Mutating a nanobody against a bacterial YhcH/YjgK/YiaL family protein

The target is a bacterial protein of the YhcH/YjgK/YiaL family. The site is made mostly of β-strands and their adjoining loops, and it mixes exposed backbone and small hydrophobic patches with charges of both signs. The binder is a 125-residue nanobody. Nothing here has been tested at the bench: the structures and all changes in binding are computed predictions.

Target sequence: MIIDTLANMELYKDFNEKIYKGLTFLKETDVATLPVGRYDIDGDAVFALVQEYETKPLDECRWEAHYKYTDIQYVVQGAEQMGYTNIAGTTKTEDRPADDVYFLVAVGDLLQVKEGFFAVFTPEDAHMPGIAIEEPKPIKKVVIKVAL

Starting nanobody: QVQLQESGGGLVQAGGSLRLSCAASGRTSSINIVGWFRKAPGKEREFVAAISWSAGSTYYADSVKGRFAFSRDNAKNTVYLQMNSLKPEDTAVYYCVADTYGYDLQRTSESYDYWGQGTQVTVSS

The predicted pose of the binder on its target:
Amino acid sequence: MIIDTLANMELYKDFNEKIYKGLTFLKETDVATLPVGRYDIDGDAVFALVQEYETKPLDECRWEAHYKYTDIQYVVQGAEQMGYTNIAGTTKTEDRPADDVYFLVAVGDLLQVKEGFFAVFTPEDAHMPGIAIEEPKPIKKVVIKVAL
Amino acid sequence: QVQLQESGGGLVQAGGSLRLSCAASGRTSSINIVGWFRKAPGKEREFVAAISWSAGSTYYADSVKGRFAFSRDNAKNTVYLQMNSLKPEDTAVYYCVADTYGYDLQRTSESYDYWGQGTQVTVSS
Repeated sequence: MIIDTLANMELYKDFNEKIYKGLTFLKETDVATLPVGRYDIDGDAVFALVQEYETKPLDECRWEAHYKYTDIQYVVQGAEQMGYTNIAGTTKTEDRPADDVYFLVAVGDLLQVKEGFFAVFTPEDAHMPGIAIEEPKPIKKVVIKVAL
Repeated sequence: QVQLQESGGGLVQAGGSLRLSCAASGRTSSINIVGWFRKAPGKEREFVAAISWSAGSTYYADSVKGRFAFSRDNAKNTVYLQMNSLKPEDTAVYYCVADTYGYDLQRTSESYDYWGQGTQVTVSS
């Protein structure tokens, strides 16, 4: 798991080529103006999902993990908390393989991710996105899917 | 735990208009996305449009862009699809769908857990 500001993206240049390609998209594209939808960066190997929603109370959010993709979750406008723990010691409760997602019972830490920050969650990272800091608020987020 | 009830289908002449309604009940606070799919005889289910339940952001299939428009009445937990400039190729059963997990408006039909019973739209030439 990684949390950093997009301004520090050069630290990750040699970490993973596809992740760096995703970060480069965030830097070079005015994502604040992109409509909600999917944007291909490198076909199905790297693509962006532009999303808009309201954050939810913690008890309405779900722990999830992925099989095939690493997430880069970048906050464009607003802020949310994201839960984090390793999948070790978690219990799967629901599986949605067509969406590359499964849900978990887990105990972990809450991390605040604000505008201009990204979090990287690999298939080993259970995460709970979309948590309201205090009250539900609008957020614009880009989720970049990076194939293993 | 979410139920969806469509209404507003019917028979209309080409160039005419219809407004579909989708009323949600049950655990409506869990809804993230509401959308419409349609099924014509001999064709696969086709994505029509989707709306973010909380944000109101919309996405339309290219075939309906500029002719169809979403609106919502949050007090009634209801979304509407205004269908203008209808064509014979718009003839289909229209299904309201809902999802409680994702926020991607371009999801396939398999990604939606909640489906209405469908409402027939017939556009005569």

Residues are numbered sequentially along each chain, without an antibody numbering scheme. In the starting model, CDR2 lies along the target's E52 to E54 strand and CDR1 reaches target K56. CDR3 spreads across the rest of the site, from target V36 and R38 to R96 and F103. Each mutant is built on the current lead and compared with it, beginning with the starting nanobody.

1. A55N puts a larger, polar side chain into CDR2, where the alanine rests against target E52 and Y53. Computed binding goes down sharply. The model cannot place this mutant on the target with confidence, so there are no new contacts to read. The likely trouble is space: a methyl group can sit close against the strand, whereas an amide needs more room and hydrogen-bonding partners of its own.

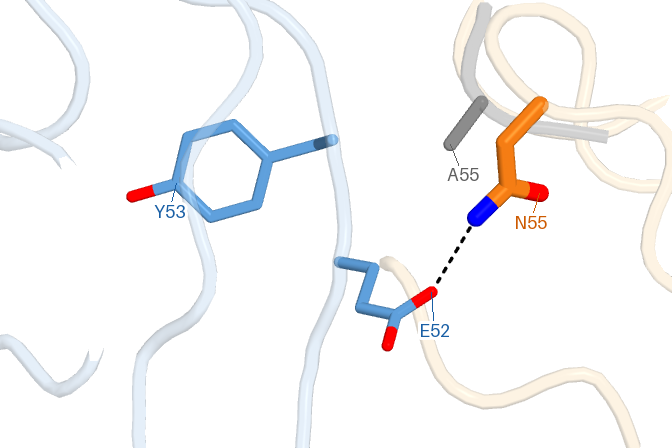
A55N beside target E52 and Y53, with the old side chain in gray, the new one in orange and the target's residues in blue. In every panel, a dashed line is a polar contact in that particular model; the discussion ignores those that don't recur across predictions.

2. Y101M replaces a CDR3 tyrosine that hydrogen-bonds to target E64 and lies against E64, V101 and F103. Predicted binding is about the same, and the tyrosine stays. Methionine keeps the contact with target F103 and finds R62 and R96 in place of E64 and V101. Elsewhere, the backbone of binder S29 gains a hydrogen bond to target K56, while binder D99 loses its salt bridge to target R96. The gains and losses seem to cancel, which suggests that a flexible hydrophobic side chain can stand in for the ring.

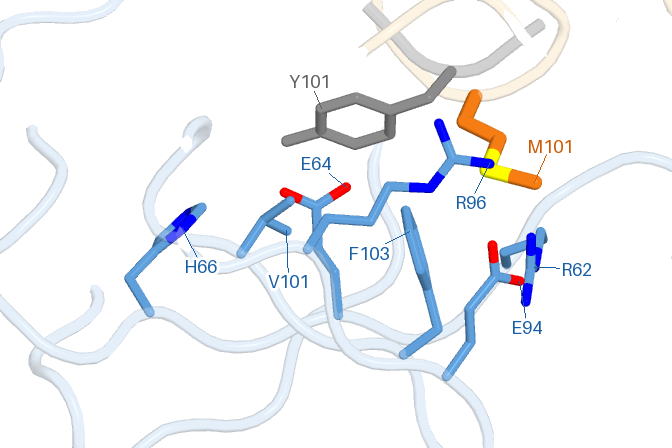
Y101M among target R62, E64, H66, E94, R96, V101 and F103.

3. S29M lengthens a CDR1 residue that only brushes target K56 and E60. Computed binding hardly moves, and the mutation is not kept. The methionine just grazes K56, and a salt bridge appears between binder R27 and target E60 without any net benefit. Position 29 probably lies too far out on the rim for the extra hydrophobic surface to be buried.

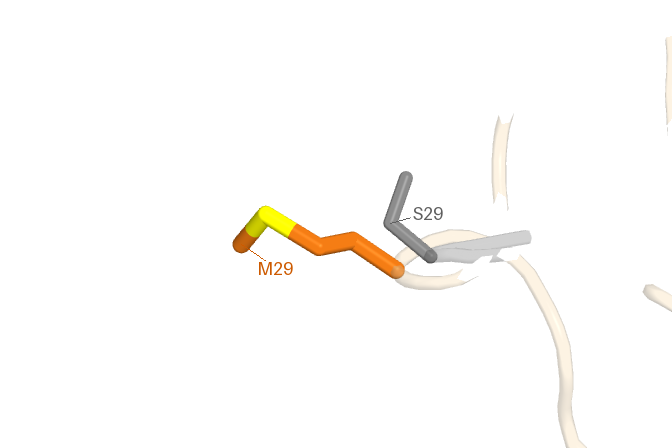
S29M, with no target residue near enough to be drawn.

4. S52R introduces a long, positive side chain at a CDR2 serine that hydrogen-bonds to the backbone of target E52. The mutant is predicted to bind far worse. No reliable docked arrangement emerges. An arginine near a glutamate may look attractive, but the serine's partner is the main chain, which implies a very close approach. Arginine probably cannot fit that gap or reproduce the short hydroxyl bond.

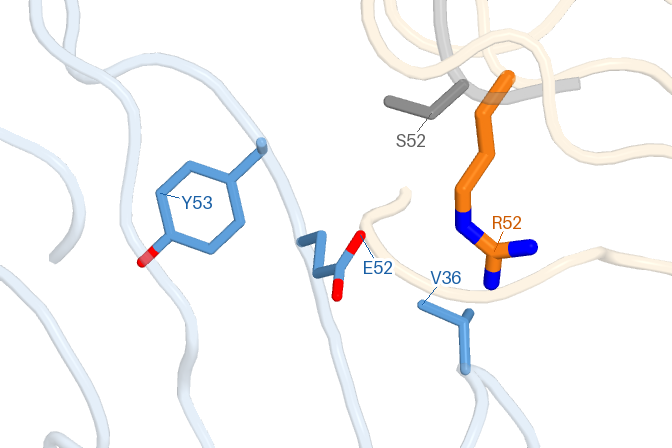
S52R with target V36, E52 and Y53.

5. S57R changes another CDR2 serine, which touches target V36 and hydrogen-bonds to target E52. Here computed binding drops steeply. The position of the nanobody becomes uncertain, so any explanation rests on the starting structure. Serine appears to fit snugly between the valine and the glutamate, and a possible salt bridge is of little use if the side chain has no room.

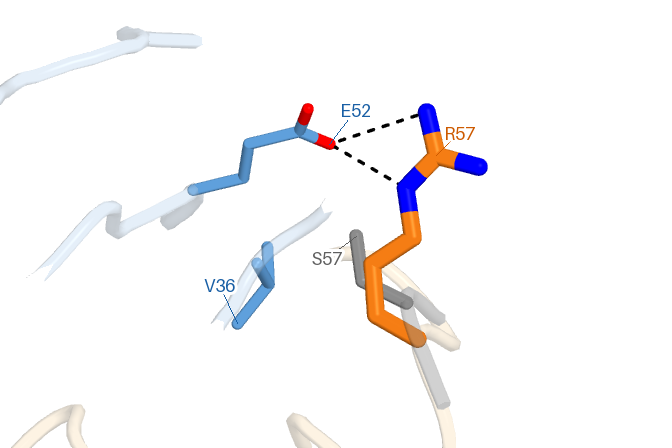
S57R next to target V36 and E52.

6. N32S shortens the CDR1 asparagine that hydrogen-bonds to target K56. The prediction is essentially unchanged, and the current lead stands. Serine makes only glancing contact with the lysine, and the hydrogen bond is gone. That bond evidently contributes little, perhaps because a flexible surface lysine is served about as well by water.

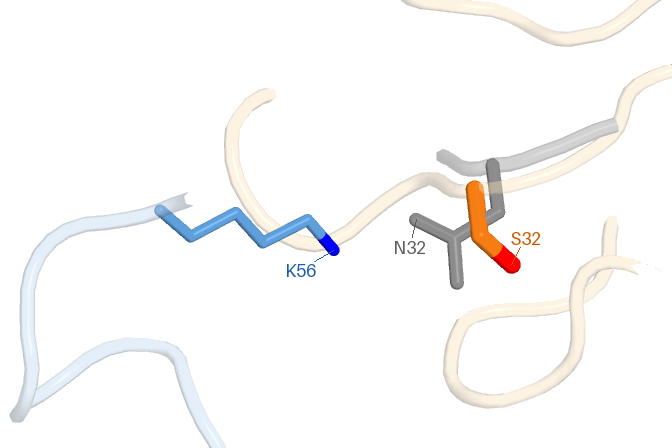
S57's neighbor loop CDR1 is not the focus of this view, which shows N32S with target K56.

7. S57T adds a methyl group to the serine that meets target V36 and E52. This mutant is predicted to bind worse, though the loss is smaller than with arginine. Threonine keeps both the V36 contact and the E52 hydrogen bond, so the contacts do not explain the drop. Taken together, the two substitutions suggest a tight position where even a β-branch has a cost.

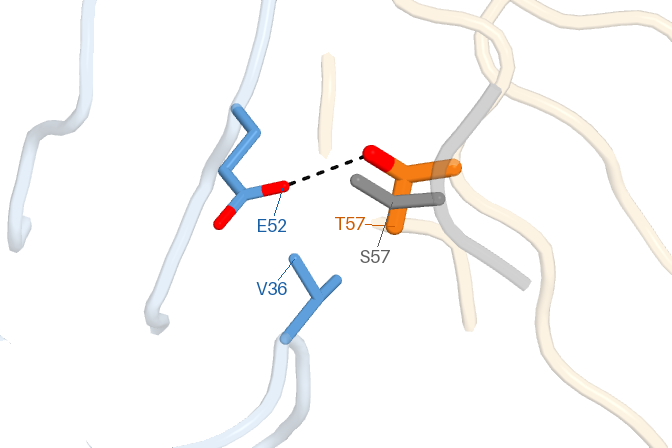
S57T with target V36 and E52.

8. N32D places a negative charge on the residue that hydrogen-bonds to target K56. Computed binding stays level, so asparagine is retained. The aspartate does form a salt bridge with K56, and binder Q106 settles against target R38. With a weakened contact, a hydrogen bond and an ion pair all faring alike, position 32 seems to have little leverage. An exposed salt bridge often gains only about what it costs to strip water from the charges.

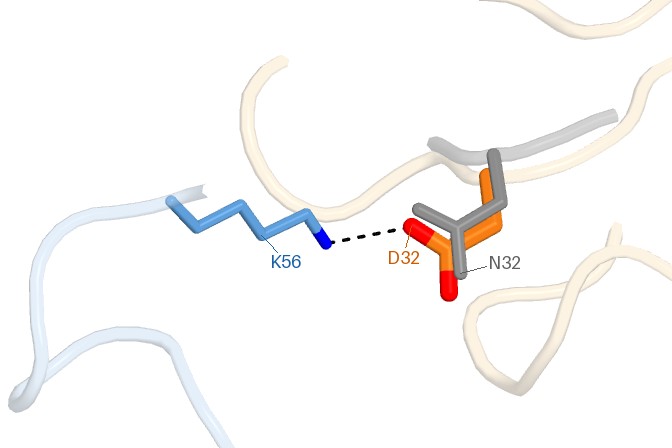
N32D facing target K56.

9. R107F swaps in an aromatic ring for a CDR3 arginine that forms a salt bridge with target D99 but also sits near the like charge of target R96. Computed binding goes down by a wide margin. The phenylalanine finds no lasting contact with the target, and the rest of CDR3 shifts. Binder Y101 trades target V101 for R62, and binder Y103 loses target Q51. New hydrogen bonds, from binder D104 to target Q51 and from the binder S111 backbone to target R96, do not compensate. The arginine may help hold the loop in its binding shape, in addition to pairing with the target's aspartate.

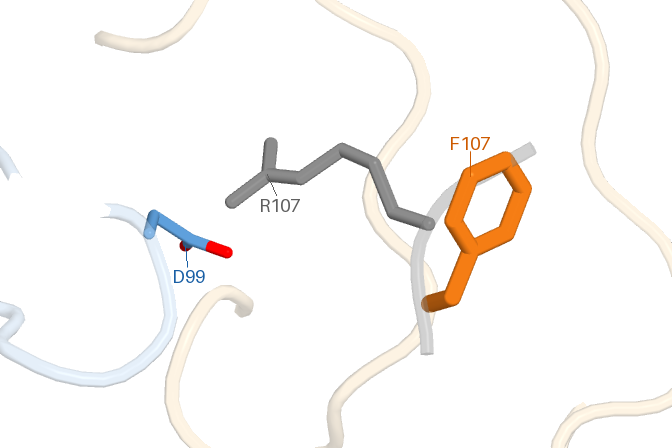
R107F near target D99.

10. S52K puts lysine in place of the serine that bonds to the backbone of target E52. The predicted result is much weaker binding. As with arginine, the model gives no trustworthy complex. Lysine is slimmer but still long and charged, so the same inference applies: this spot probably needs a short side chain. The two mutants cannot separate the effects of size, charge and the lost hydroxyl.

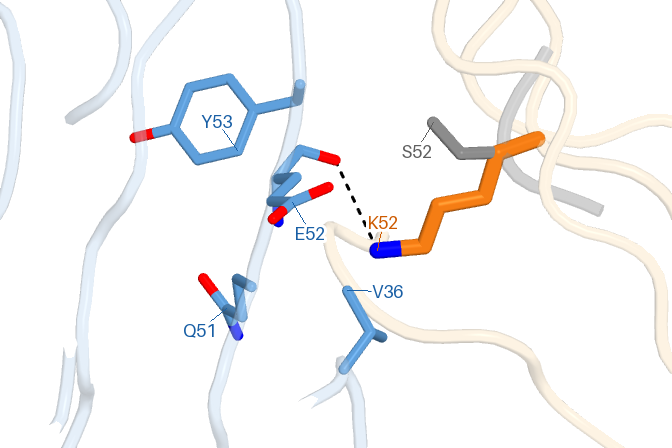
S52K with target V36, Q51, E52 and Y53.

11. Y103I exchanges a CDR3 tyrosine, which lies against target Q51 and Y53, for a branched aliphatic residue. The mutant is predicted to bind far worse. Its placement on the target is too uncertain to interpret. A flat ring is well suited to covering a glutamine amide and another tyrosine, and isoleucine, although hydrophobic, presumably lacks the shape and reach to do so.

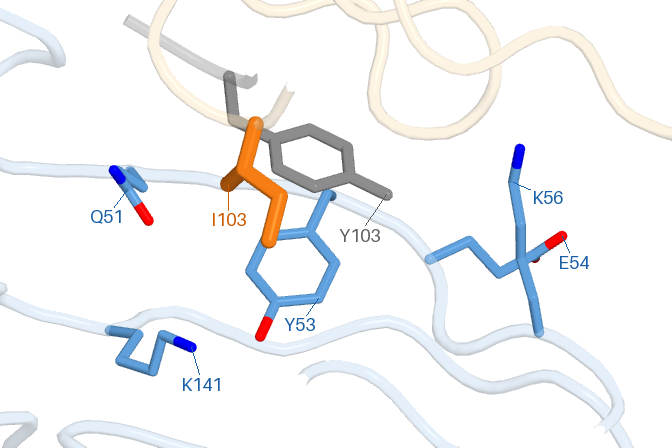
Y103I with target Q51, Y53, E54, K56 and K141.

12. D113V removes the charge from a CDR3 aspartate that forms a salt bridge with target R96 and lies close to the like charge of target E94. Computed binding goes up, and this mutant becomes the current lead. The valine makes only light contact with R96. Meanwhile the backbone of binder S111 gains a hydrogen bond to that arginine, and binder Q106 comes to rest against target R38. Relief of repulsion from E94 is a plausible cause, and the salt bridge may be expendable because binder D99 still pairs with R96.

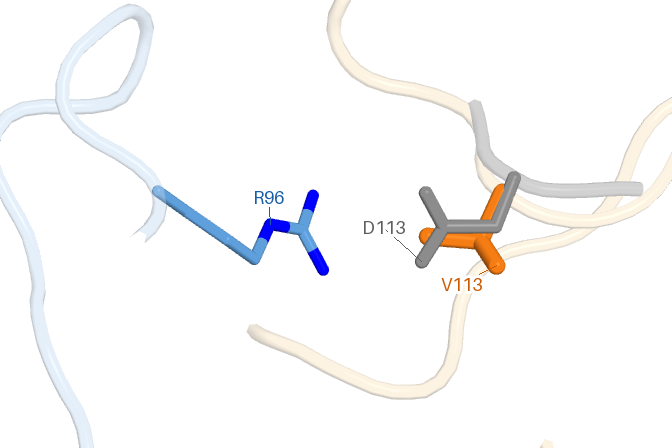
D113V beside target R96.

13. S52R is now made on the D113V background, where the serine still bonds to the backbone of target E52. Once again, computed binding falls a long way, and the mutation is dropped. The model settles on no dependable binding mode. The change in CDR3 apparently does nothing to make room for a long side chain in CDR2.

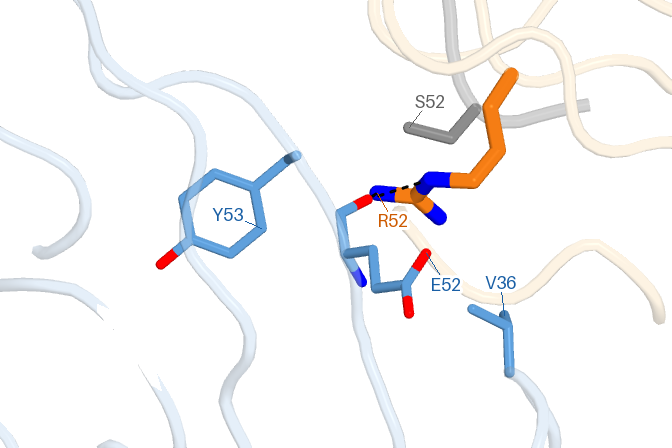
S52R on the D113V background, with target V36, E52 and Y53.

14. Q106S shortens a CDR3 glutamine that, in the current lead, lies against target G37 and R38 and hydrogen-bonds to the R38 backbone. The mutant is predicted to bind better and takes over as the current lead, carrying D113V with it. Serine only skims target R38 and L49. However, binder Y59 now reaches target G37, and binder Y101 adds a contact with target R96. The glutamine may have been holding the surfaces slightly apart, so that giving up its own contacts lets other residues seat more closely.

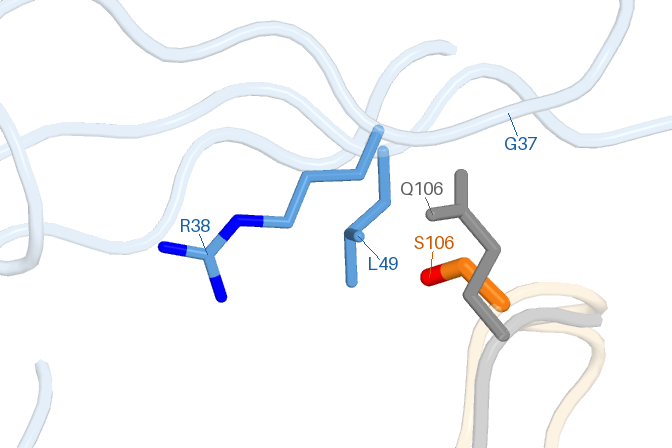
Q106S with target G37, R38 and L49.

15. Y103M substitutes a flexible, unbranched side chain for the tyrosine lying against target Q51 and Y53. Computed binding goes down heavily, and the current lead keeps its tyrosine. Methionine still touches both residues, so the identity of the partners does not account for the loss. Since isoleucine also fares badly, the likeliest reading is that the broad, rigid ring matters more than hydrophobicity alone.

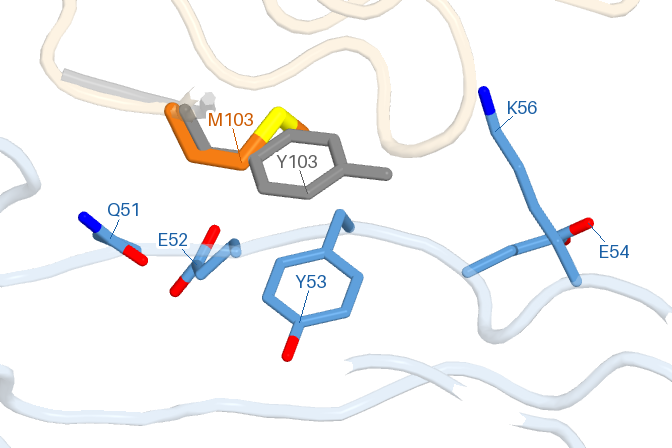
Y103M with target Q51, E52, Y53, E54 and K56.

The best design is D113V+Q106S. It is predicted to bind far better than the starting nanobody, and its interface is modelled with confidence.

Final nanobody: QVQLQESGGGLVQAGGSLRLSCAASGRTSSINIVGWFRKAPGKEREFVAAISWSAGSTYYADSVKGRFAFSRDNAKNTVYLQMNSLKPEDTAVYYCVADTYGYDLSRTSESYVYWGQGTQVTVSS

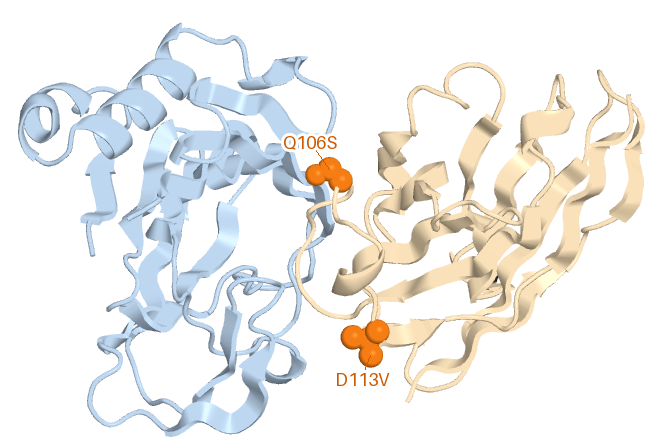
The whole final complex, with the target in pale blue, the nanobody in pale orange and the side chains that differ from the start as orange spheres.

The predictions favor a binder that keeps small side chains against the target's E52 to E54 strand: serine at 52 for the backbone hydrogen bond, alanine at 55, and serine at 57 between target V36 and E52. Long cations at 52 or 57, asparagine at 55 and even threonine at 57 are best avoided. In CDR3 they favor tyrosine at 103 over target Q51 and Y53, where neither aliphatic replacement serves. They also favor arginine over phenylalanine at 107, although its salt bridge to target D99 is absent from the final model and its role may be partly structural. Binder S54, D99, D104, L105 and S111 also contact the target but were never varied.

Position 101 accepts methionine as well as tyrosine, and positions 29 and 32 are indifferent to the changes tried. The predicted gains come from a short serine at 106, near target G37 and R38, and an uncharged valine at 113, where aspartate sits close to target E94. Both give up a direct polar contact, so on this target the predictions favor a close overall fit with less charge conflict over keeping every hydrogen bond and salt bridge.